Mutating a nanobody against a bacterial HEPN domain-containing protein

The target, a bacterial HEPN domain-containing protein: MRDEIKNMLEKAERKLKSAKKLFEIGEYEDAVSRAYYAVFHAISAVLLSKGLTFSKHAQVIGAFNKEFIKTGVFPKDFTKILTRLYEDRQTGDYSYTEFPDEETTAQDIEDAQRVLSACKKYLLKLK

The starting nanobody, numbered sequentially like the target: QVQLQESGGGLVQAGESLRLSCAASGGAISRYAMGWFRQAPGKEREFVASITYYTGTTYAMDFVKGRFTISRDNSKNTLYLQMNSLKPEDTAVYYCAAARLAVDPYDPEEYDYWGQGTQVTVSS

Backbone model:
Amino acid sequence: MRDEIKNMLEKAERKLKSAKKLFEIGEYEDAVSRAYYAVFHAISAVLLSKGLTFSKHAQVIGAFNKEFIKTGVFPKDFTKILTRLYEDRQTGDYSYTEFPDEETTAQDIEDAQRVLSACKKYLLKLK
Amino acid sequence: QVQLQESGGGLVQAGESLRLSCAASGGAISRYAMGWFRQAPGKEREFVASITYYTGTTYAMDFVKGRFTISRDNSKNTLYLQMNSLKPEDTAVYYCAAARLAVDPYDPEEYDYWGQGTQVTVSS
Repeated sequence: MRDEIKNMLEKAERKLKSAKKLFEIGEYEDAVSRAYYAVFHAISAVLLSKGLTFSKHAQVIGAFNKEFIKTGVFPKDFTKILTRLYEDRQTGDYSYTEFPDEETTAQDIEDAQRVLSACKKYLLKLK
Repeated sequence: QVQLQESGGGLVQAGESLRLSCAASGGAISRYAMGWFRQAPGKEREFVASITYYTGTTYAMDFVKGRFTISRDNSKNTLYLQMNSLKPEDTAVYYCAAARLAVDPYDPEEYDYWGQGTQVTVSS
């Protein structure tokens, strides 16, 4: 595994551990943000393994969906997970009447863990 | 504070099945990520399988995939490990563990509550 990809996965893991700690103290908006960034770094690492990089978050998500989800490399339900994590981060930043509760935050963190675990498995199998 | 008690271990012959139970008290298992670990004599405690708190996603080590199944029954407040096609190398003390969330499920340090363990011995 290339050092750059390994470093991206390590950053993703650190973001997810931070999300867990924020969840434990009730900081749900921050926890959801960290879960999103964990997934963002993980799917960016997978894209980089195919030589693909992008400057915008929407491009990263779109490319991962096109190259890895629609092709059957990753589960089809990852598309809705990525969309929800992206939207929950944005809602937390701009909504004054709606913010994540404990269950929504746990769901986002656990779905982020599932995506990260799948990305790690994919990258460890490459030679 | 949740308390965990394993049961269902014992001596079996290779190829047989066992079901381990982990009864919880002092808290509802529906509010916890739950896992099974095992420790053979002279070895480190190793991850076997886990189930997440909310989504119900399961993780398992490759050496048990297809043979072991983790599940829980929230109405009985009990976690299960169904172990099929047992091998002598599965001989170990099996531990139940819990945390509010486990984002690195294979790491024992992710889990805050532990049972005392139940011995599984598989003879050839």

Every structure and outcome here is computed, and none has been confirmed by experiment.

Round 1. A quick check on V103T: gain, loss or wash? Result: a large predicted loss. The binder's Val103, in CDR3, rests against the target's Leu16, Lys17 and Lys20 and makes a backbone hydrogen bond to Gln113. With threonine, the nanobody cannot be placed reliably. The two side chains are similar in shape, so trading a methyl for a hydroxyl probably costs nonpolar contact. The starting design remains the template.

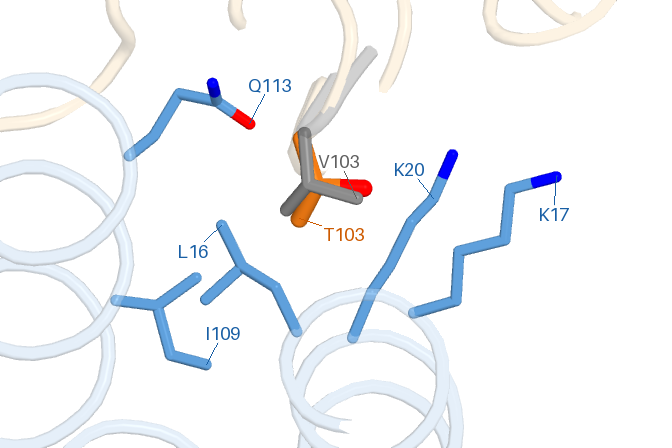
V103T near the target's Leu16, Lys17 and Lys20, with the old side chain gray, the new one orange and target residues blue. These views use one predicted model apiece and draw its polar contacts as dashes; a bond that most other predictions lack is treated as absent in the text.

Round 2. Does Y53I+Y106H retain, exceed or fall short of the template's binding? Result: it falls far short in the prediction. The binder's Tyr53, in CDR2, lies against the target's Ala106 and makes a backbone hydrogen bond to target Glu110, while Tyr106 in CDR3 has no lasting contact. The variant finds no dependable binding position. Losing Tyr53 is the likelier cause, but the mutations are not separated.

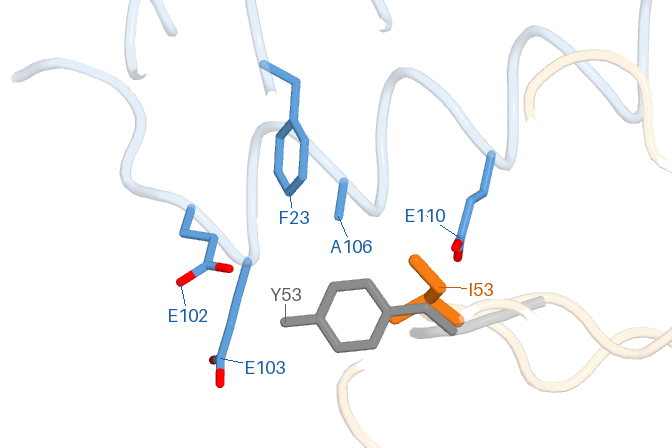
Y53I, laid onto the template's pose, near the target's Phe23, Ala106 and Glu110.

Round 3. Would T57R make a stronger or a weaker candidate? Result: much weaker, the prediction suggests. The binder's Thr57, in CDR2, only grazes the target's Arg114, yet the variant's placement becomes uncertain. A long, positive side chain beside another arginine could bring both crowding and repulsion.

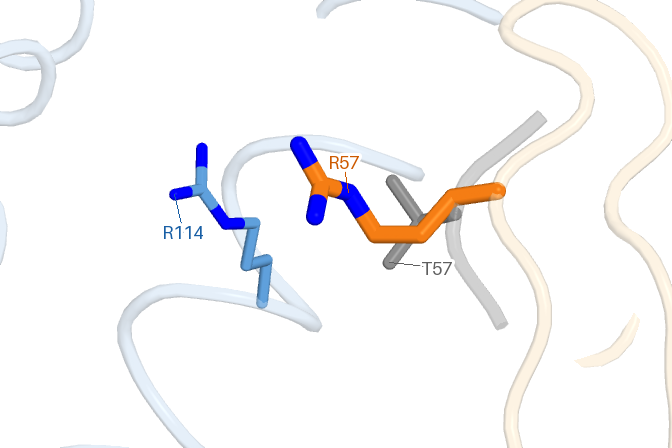
T57R beside the target's Arg114.

Round 4. How is binding affected by Y54W? Result: negatively, as modelled. The binder's Tyr54, in CDR2, leans on the target's Glu103 and Gln107 and makes a backbone hydrogen bond to target Glu110. Tryptophan keeps all of this and also reaches Ala106. The contacts do not explain the decline, and the template keeps its tyrosine.

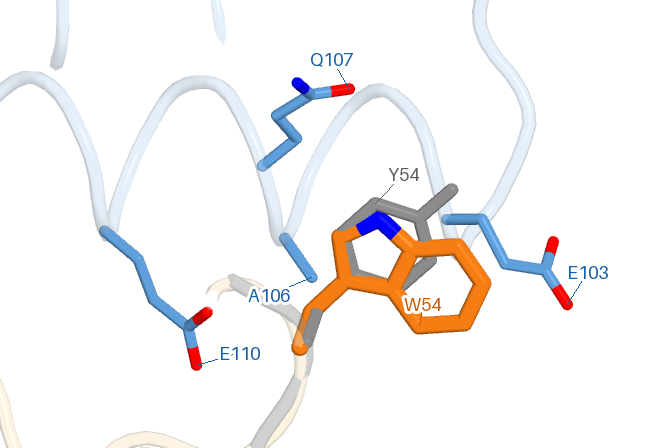
Y54W with the target's Glu103, Ala106, Gln107 and Glu110.

Round 5. Does Y53D strengthen or weaken the complex? Result: it is predicted to weaken it greatly. The binder's Tyr53 contacted the target's Ala106 and Glu110, whereas aspartate leaves no settled arrangement. Losing the tyrosine side chain is probably costly in itself, and a negative charge among the target's glutamates may add to the cost.

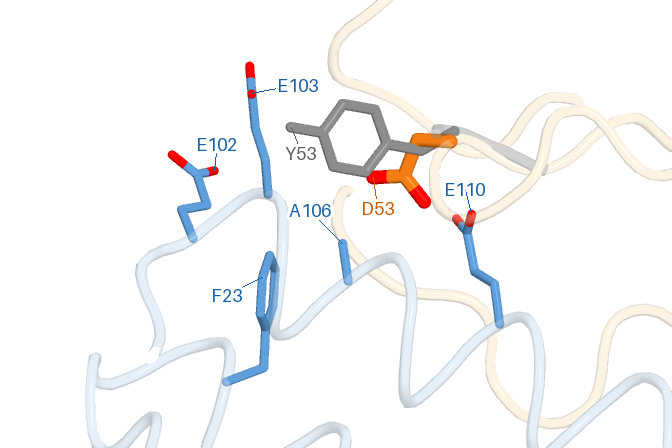
Y53D, laid onto the template's pose, near the target's Glu102, Glu103, Ala106 and Glu110.

Round 6. Is Y53K+D107E a gain, a loss or a wash? Result: a large computed loss. Lysine replaces the binder's Tyr53 beside target Ala106, and glutamate lengthens Asp107, a CDR3 residue that just brushes target Lys17. No trustworthy complex emerges. The effects cannot be separated, but a positive charge facing this acidic patch does not rescue the pair.

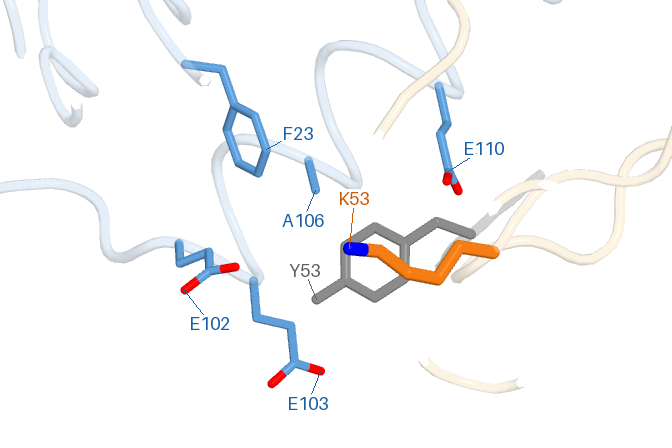
Y53K near the target's Glu102, Glu103, Ala106 and Glu110.

Round 7. Does L101I match, exceed or fall short of the template? Result: it exceeds it in predicted binding. The binder's Leu101, in CDR3, nestles against the target's Phe23, Ile109 and Glu110, with a backbone hydrogen bond to Lys20. Isoleucine keeps these contacts and adds side-chain contact with Lys20 and Ala106. The binder's own Glu110 also settles against target Lys20. Branching closer to the backbone seems to fit this largely nonpolar site better at the same size. L101I enters the template.

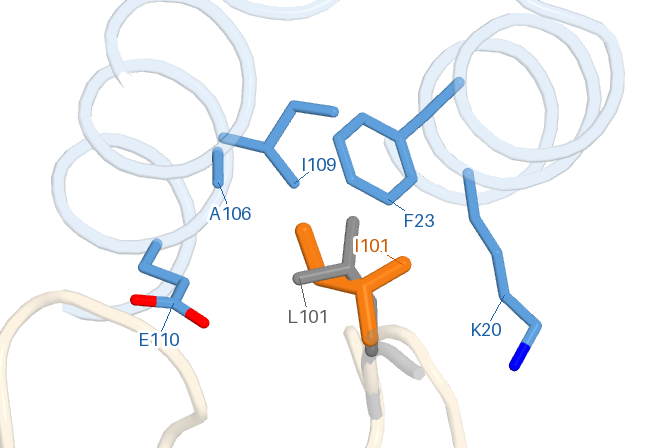
L101I among the target's Lys20, Phe23, Ala106, Ile109 and Glu110.

Round 8. With Ile101 in place, would V103T make a stronger or a weaker candidate? Result: weaker, by prediction. This time the complex holds together. The binder's Thr103 keeps valine's contacts with target Leu16 and Lys20 but loses Lys17, and the salt bridge from binder Glu110 to that lysine also goes. Again, the site appears to prefer a fully nonpolar side chain.

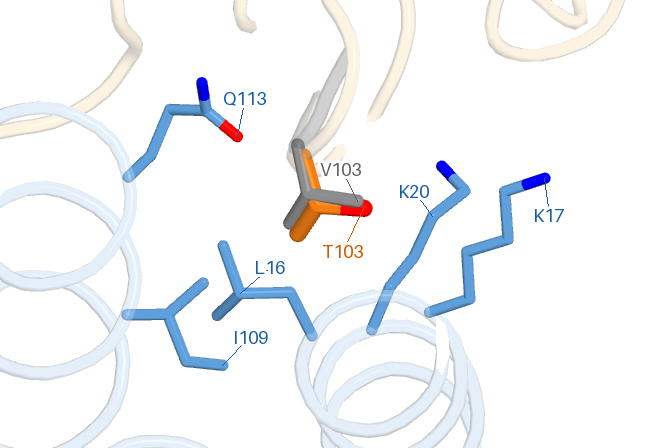
V103T with the target's Leu16, Lys17 and Lys20.

Round 9. What does Y54I+I101W do to binding? Result: it is predicted to harm it badly. The binder gives up Tyr54's ring against target Glu103 and Gln107, and puts a bulky indole where Ile101 fitted beside Phe23 and Ile109. The variant has no reliable placement. Crowding at position 101 is plausible, though either mutation could be responsible.

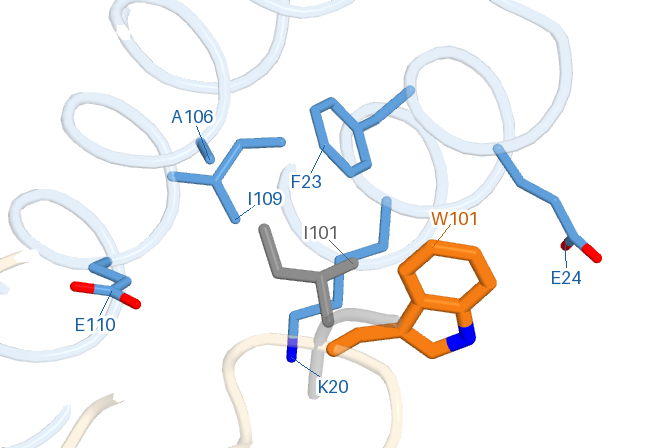
I101W near the target's Lys20, Phe23, Ala106 and Ile109.

Round 10. Does Y53S strengthen or weaken the complex? Result: it weakens the modelled complex. In this template, the binder's Tyr53 touches target Phe23 and Ala106 and hydrogen-bonds to Glu102. Serine loses all three, though it keeps the backbone bond to target Glu110 and adds another hydrogen bond there. Binder Tyr54 picks up Ala106, while binder Glu110 loses its salt bridge to Lys17. A short polar side chain apparently cannot replace tyrosine's reach.

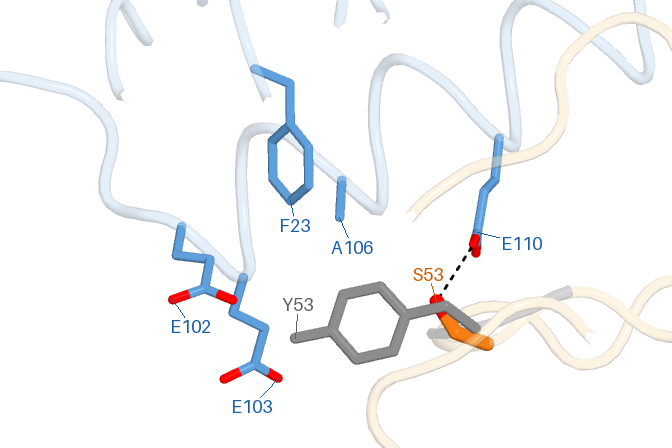
Y53S with the target's Phe23, Glu102, Ala106 and Glu110.

Round 11. Now Y54W on the Ile101 template: gain, loss or wash? Result: a large predicted loss. The binder's Tyr54 lay along target Glu103 and Gln107, and with tryptophan the docking becomes uncertain. The larger ring has now fared worse on two templates, perhaps because its shape suits this helix surface poorly.

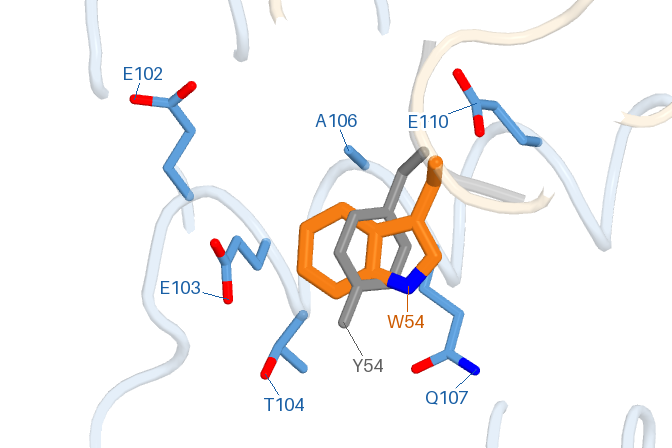
Y54W, laid onto the template's pose, near the target's Glu103, Gln107 and Glu110.

Round 12. Does R31K+A102L retain, exceed or fall short of the template's binding? Result: it exceeds it, as computed. In the binder's CDR1, Lys31 keeps arginine's salt bridge to target Glu102. In CDR3, Ala102 only skimmed target Lys20, and leucine makes no steady contact. Binder Glu110 even loses its salt bridge to Lys20. These contacts do not account for the gain, and neither mutation can be credited alone. Both join the template.

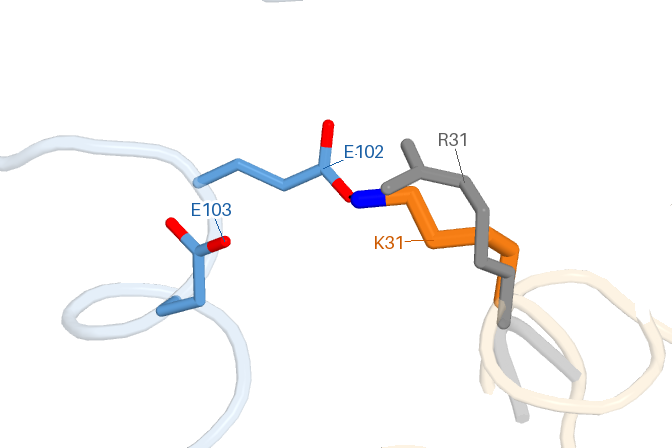
R31K near the target's Glu102 and Glu103.

Round 13. Would R100P make a stronger or a weaker candidate? Result: far weaker, according to the prediction. The binder's Arg100, in CDR3, lies against target Phe23 and forms a salt bridge with Glu102. With proline, no convincing complex is found. Proline removes both charge and reach, and it restricts the backbone next to Ile101, any of which could matter.

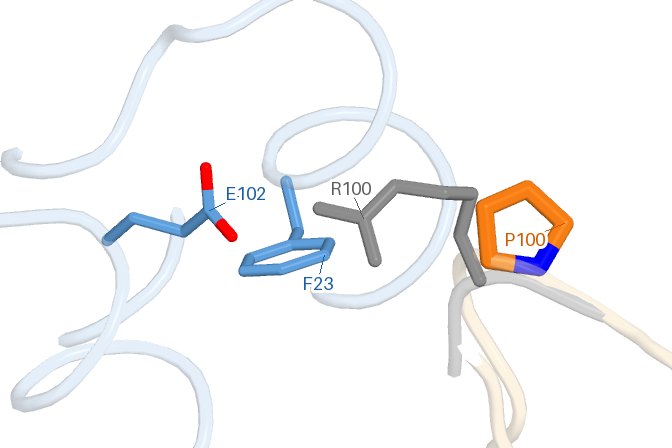
R100P, laid onto the template's pose, near the target's Phe23 and Glu102.

Round 14. How does binding respond to Y53F+Y59N? Result: very negatively, in the model. Without a hydroxyl, the binder's Phe53 loses the hydrogen bond to target Glu102. It also leaves Phe23 and lies against Ala106, Gln107 and Glu110. In CDR2, Asn59 gives up tyrosine's light contacts around target Arg114. The binder's neighboring residues shift: Tyr54 trades Glu103 for Asp111, Arg100 gains a salt bridge to Glu103, Thr55 leaves Gln107, and Ile101 leaves target Glu110. The hydroxyl may help hold CDR2 in register, but Y59N could share the blame.

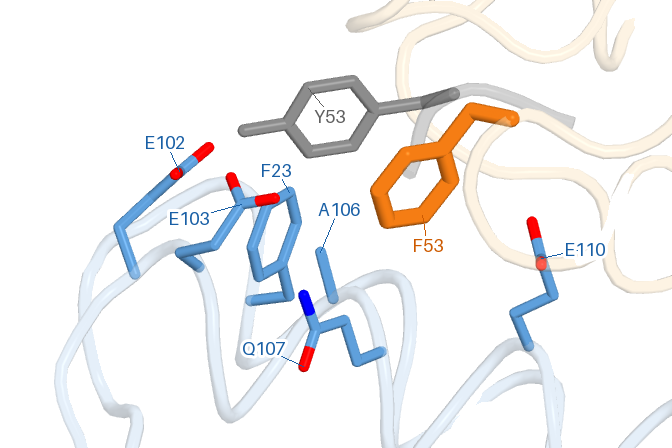
Y53F with the target's Phe23, Glu102, Ala106, Gln107 and Glu110.

Round 15. Does K31Y+Y54Q strengthen or weaken the complex? Result: it is expected to weaken it severely. The binder loses the Lys31 charge that paired with target Glu102, along with the Tyr54 ring that covered Glu103, Ala106 and Gln107. The variant cannot be docked with confidence. Both losses plausibly hurt, in unknown shares.

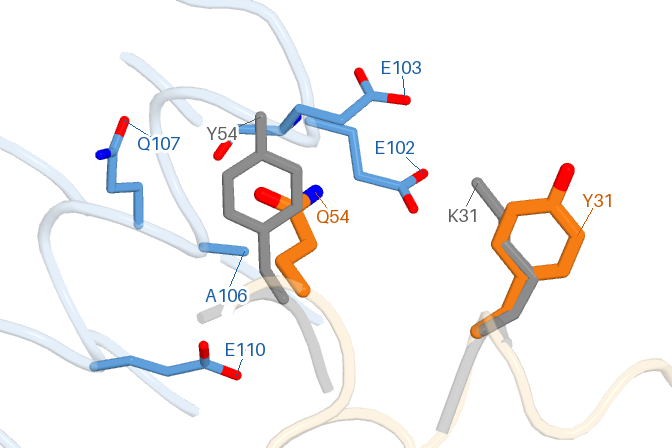
K31Y+Y54Q, laid onto the template's pose, near the target's Glu102, Glu103, Ala106 and Gln107.

Round 16. And I101F: gain, loss or wash? Result: a large modelled loss. The binder's Ile101 sits among target Lys20, Phe23, Ala106, Ile109 and Glu110, and phenylalanine leaves the binding position unresolved. Together with the tryptophan variant, this suggests a site with room for a branched aliphatic side chain but not for an aromatic ring.

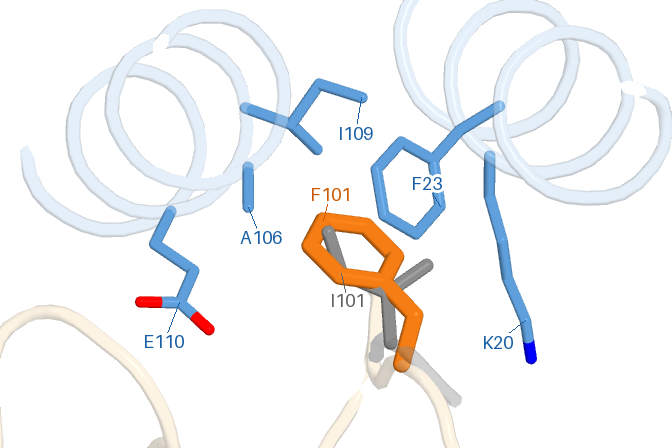
I101F among the target's Lys20, Phe23, Ala106, Ile109 and Glu110.

Round 17. Does D104N+P105F match, exceed or fall short of the template? Result: it exceeds it in predicted binding. The binder's Asp104 and Pro105, both in CDR3, hardly reached target Gln113. Now Asn104 touches target Glu13 and makes a backbone hydrogen bond to Gln113, while Phe105 rests against Gln113. Binder Tyr106 gains a hydrogen bond to Glu13, and binder Glu110 regains its salt bridge to Lys20. In exchange, Arg100 leaves Phe23, Val103 leaves Lys17, and Ile101 loses its backbone bond to Lys20. Removing a negative charge near Glu13 and adding a broad ring could both help, though neither is tested alone. The pair is kept.

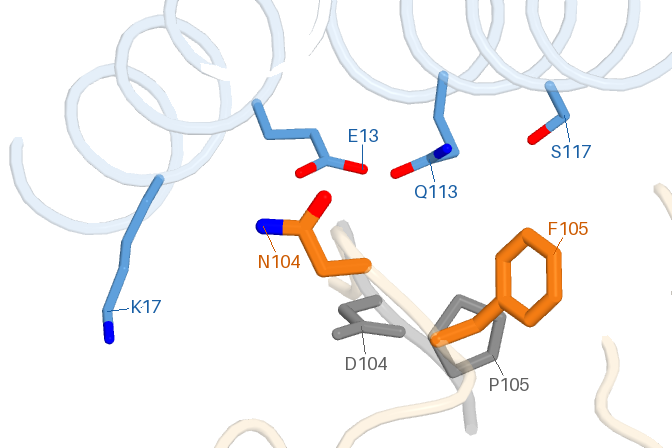
D104N+P105F near the target's Glu13 and Gln113.

The best design overall carries R31K+L101I+A102L+D104N+P105F. It is predicted to bind far better than the start, with a confidently modelled interface.

Its sequence: QVQLQESGGGLVQAGESLRLSCAASGGAISKYAMGWFRQAPGKEREFVASITYYTGTTYAMDFVKGRFTISRDNSKNTLYLQMNSLKPEDTAVYYCAAARILVNFYDPEEYDYWGQGTQVTVSS

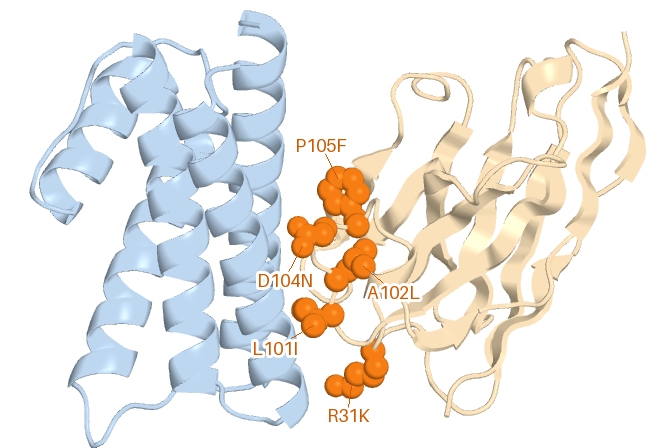
The whole final complex, with the target pale blue, the binder pale orange and side chains that differ from the start as orange spheres.

What, then, does this target want from a binder? The predictions favor compact nonpolar side chains in CDR3: isoleucine at 101 against the target's Phe23, Ala106 and Ile109, and valine at 103 against Leu16 and Lys20. In CDR2 they favor tyrosine at both 53 and 54, with backbone hydrogen bonds from positions 53 to 55 holding target Glu110. Opposite charges flank this core, with binder Arg100 meeting target Glu102 and binder Glu110 meeting Lys17 and Lys20. Neutral Asn104 and aromatic Phe105 are favored together near the target's Glu13 and Gln113. Lys31 and Leu102 are also favored as a pair, although neither makes a steady contact in the final model.

The predictions argue against aromatic rings at binder position 101, threonine at 103, proline at 100, arginine at 57, and every replacement tried for Tyr53 or Tyr54, though several of these were tested only in pairs. An added contact does not always help, so judge each mutation by the whole predicted complex.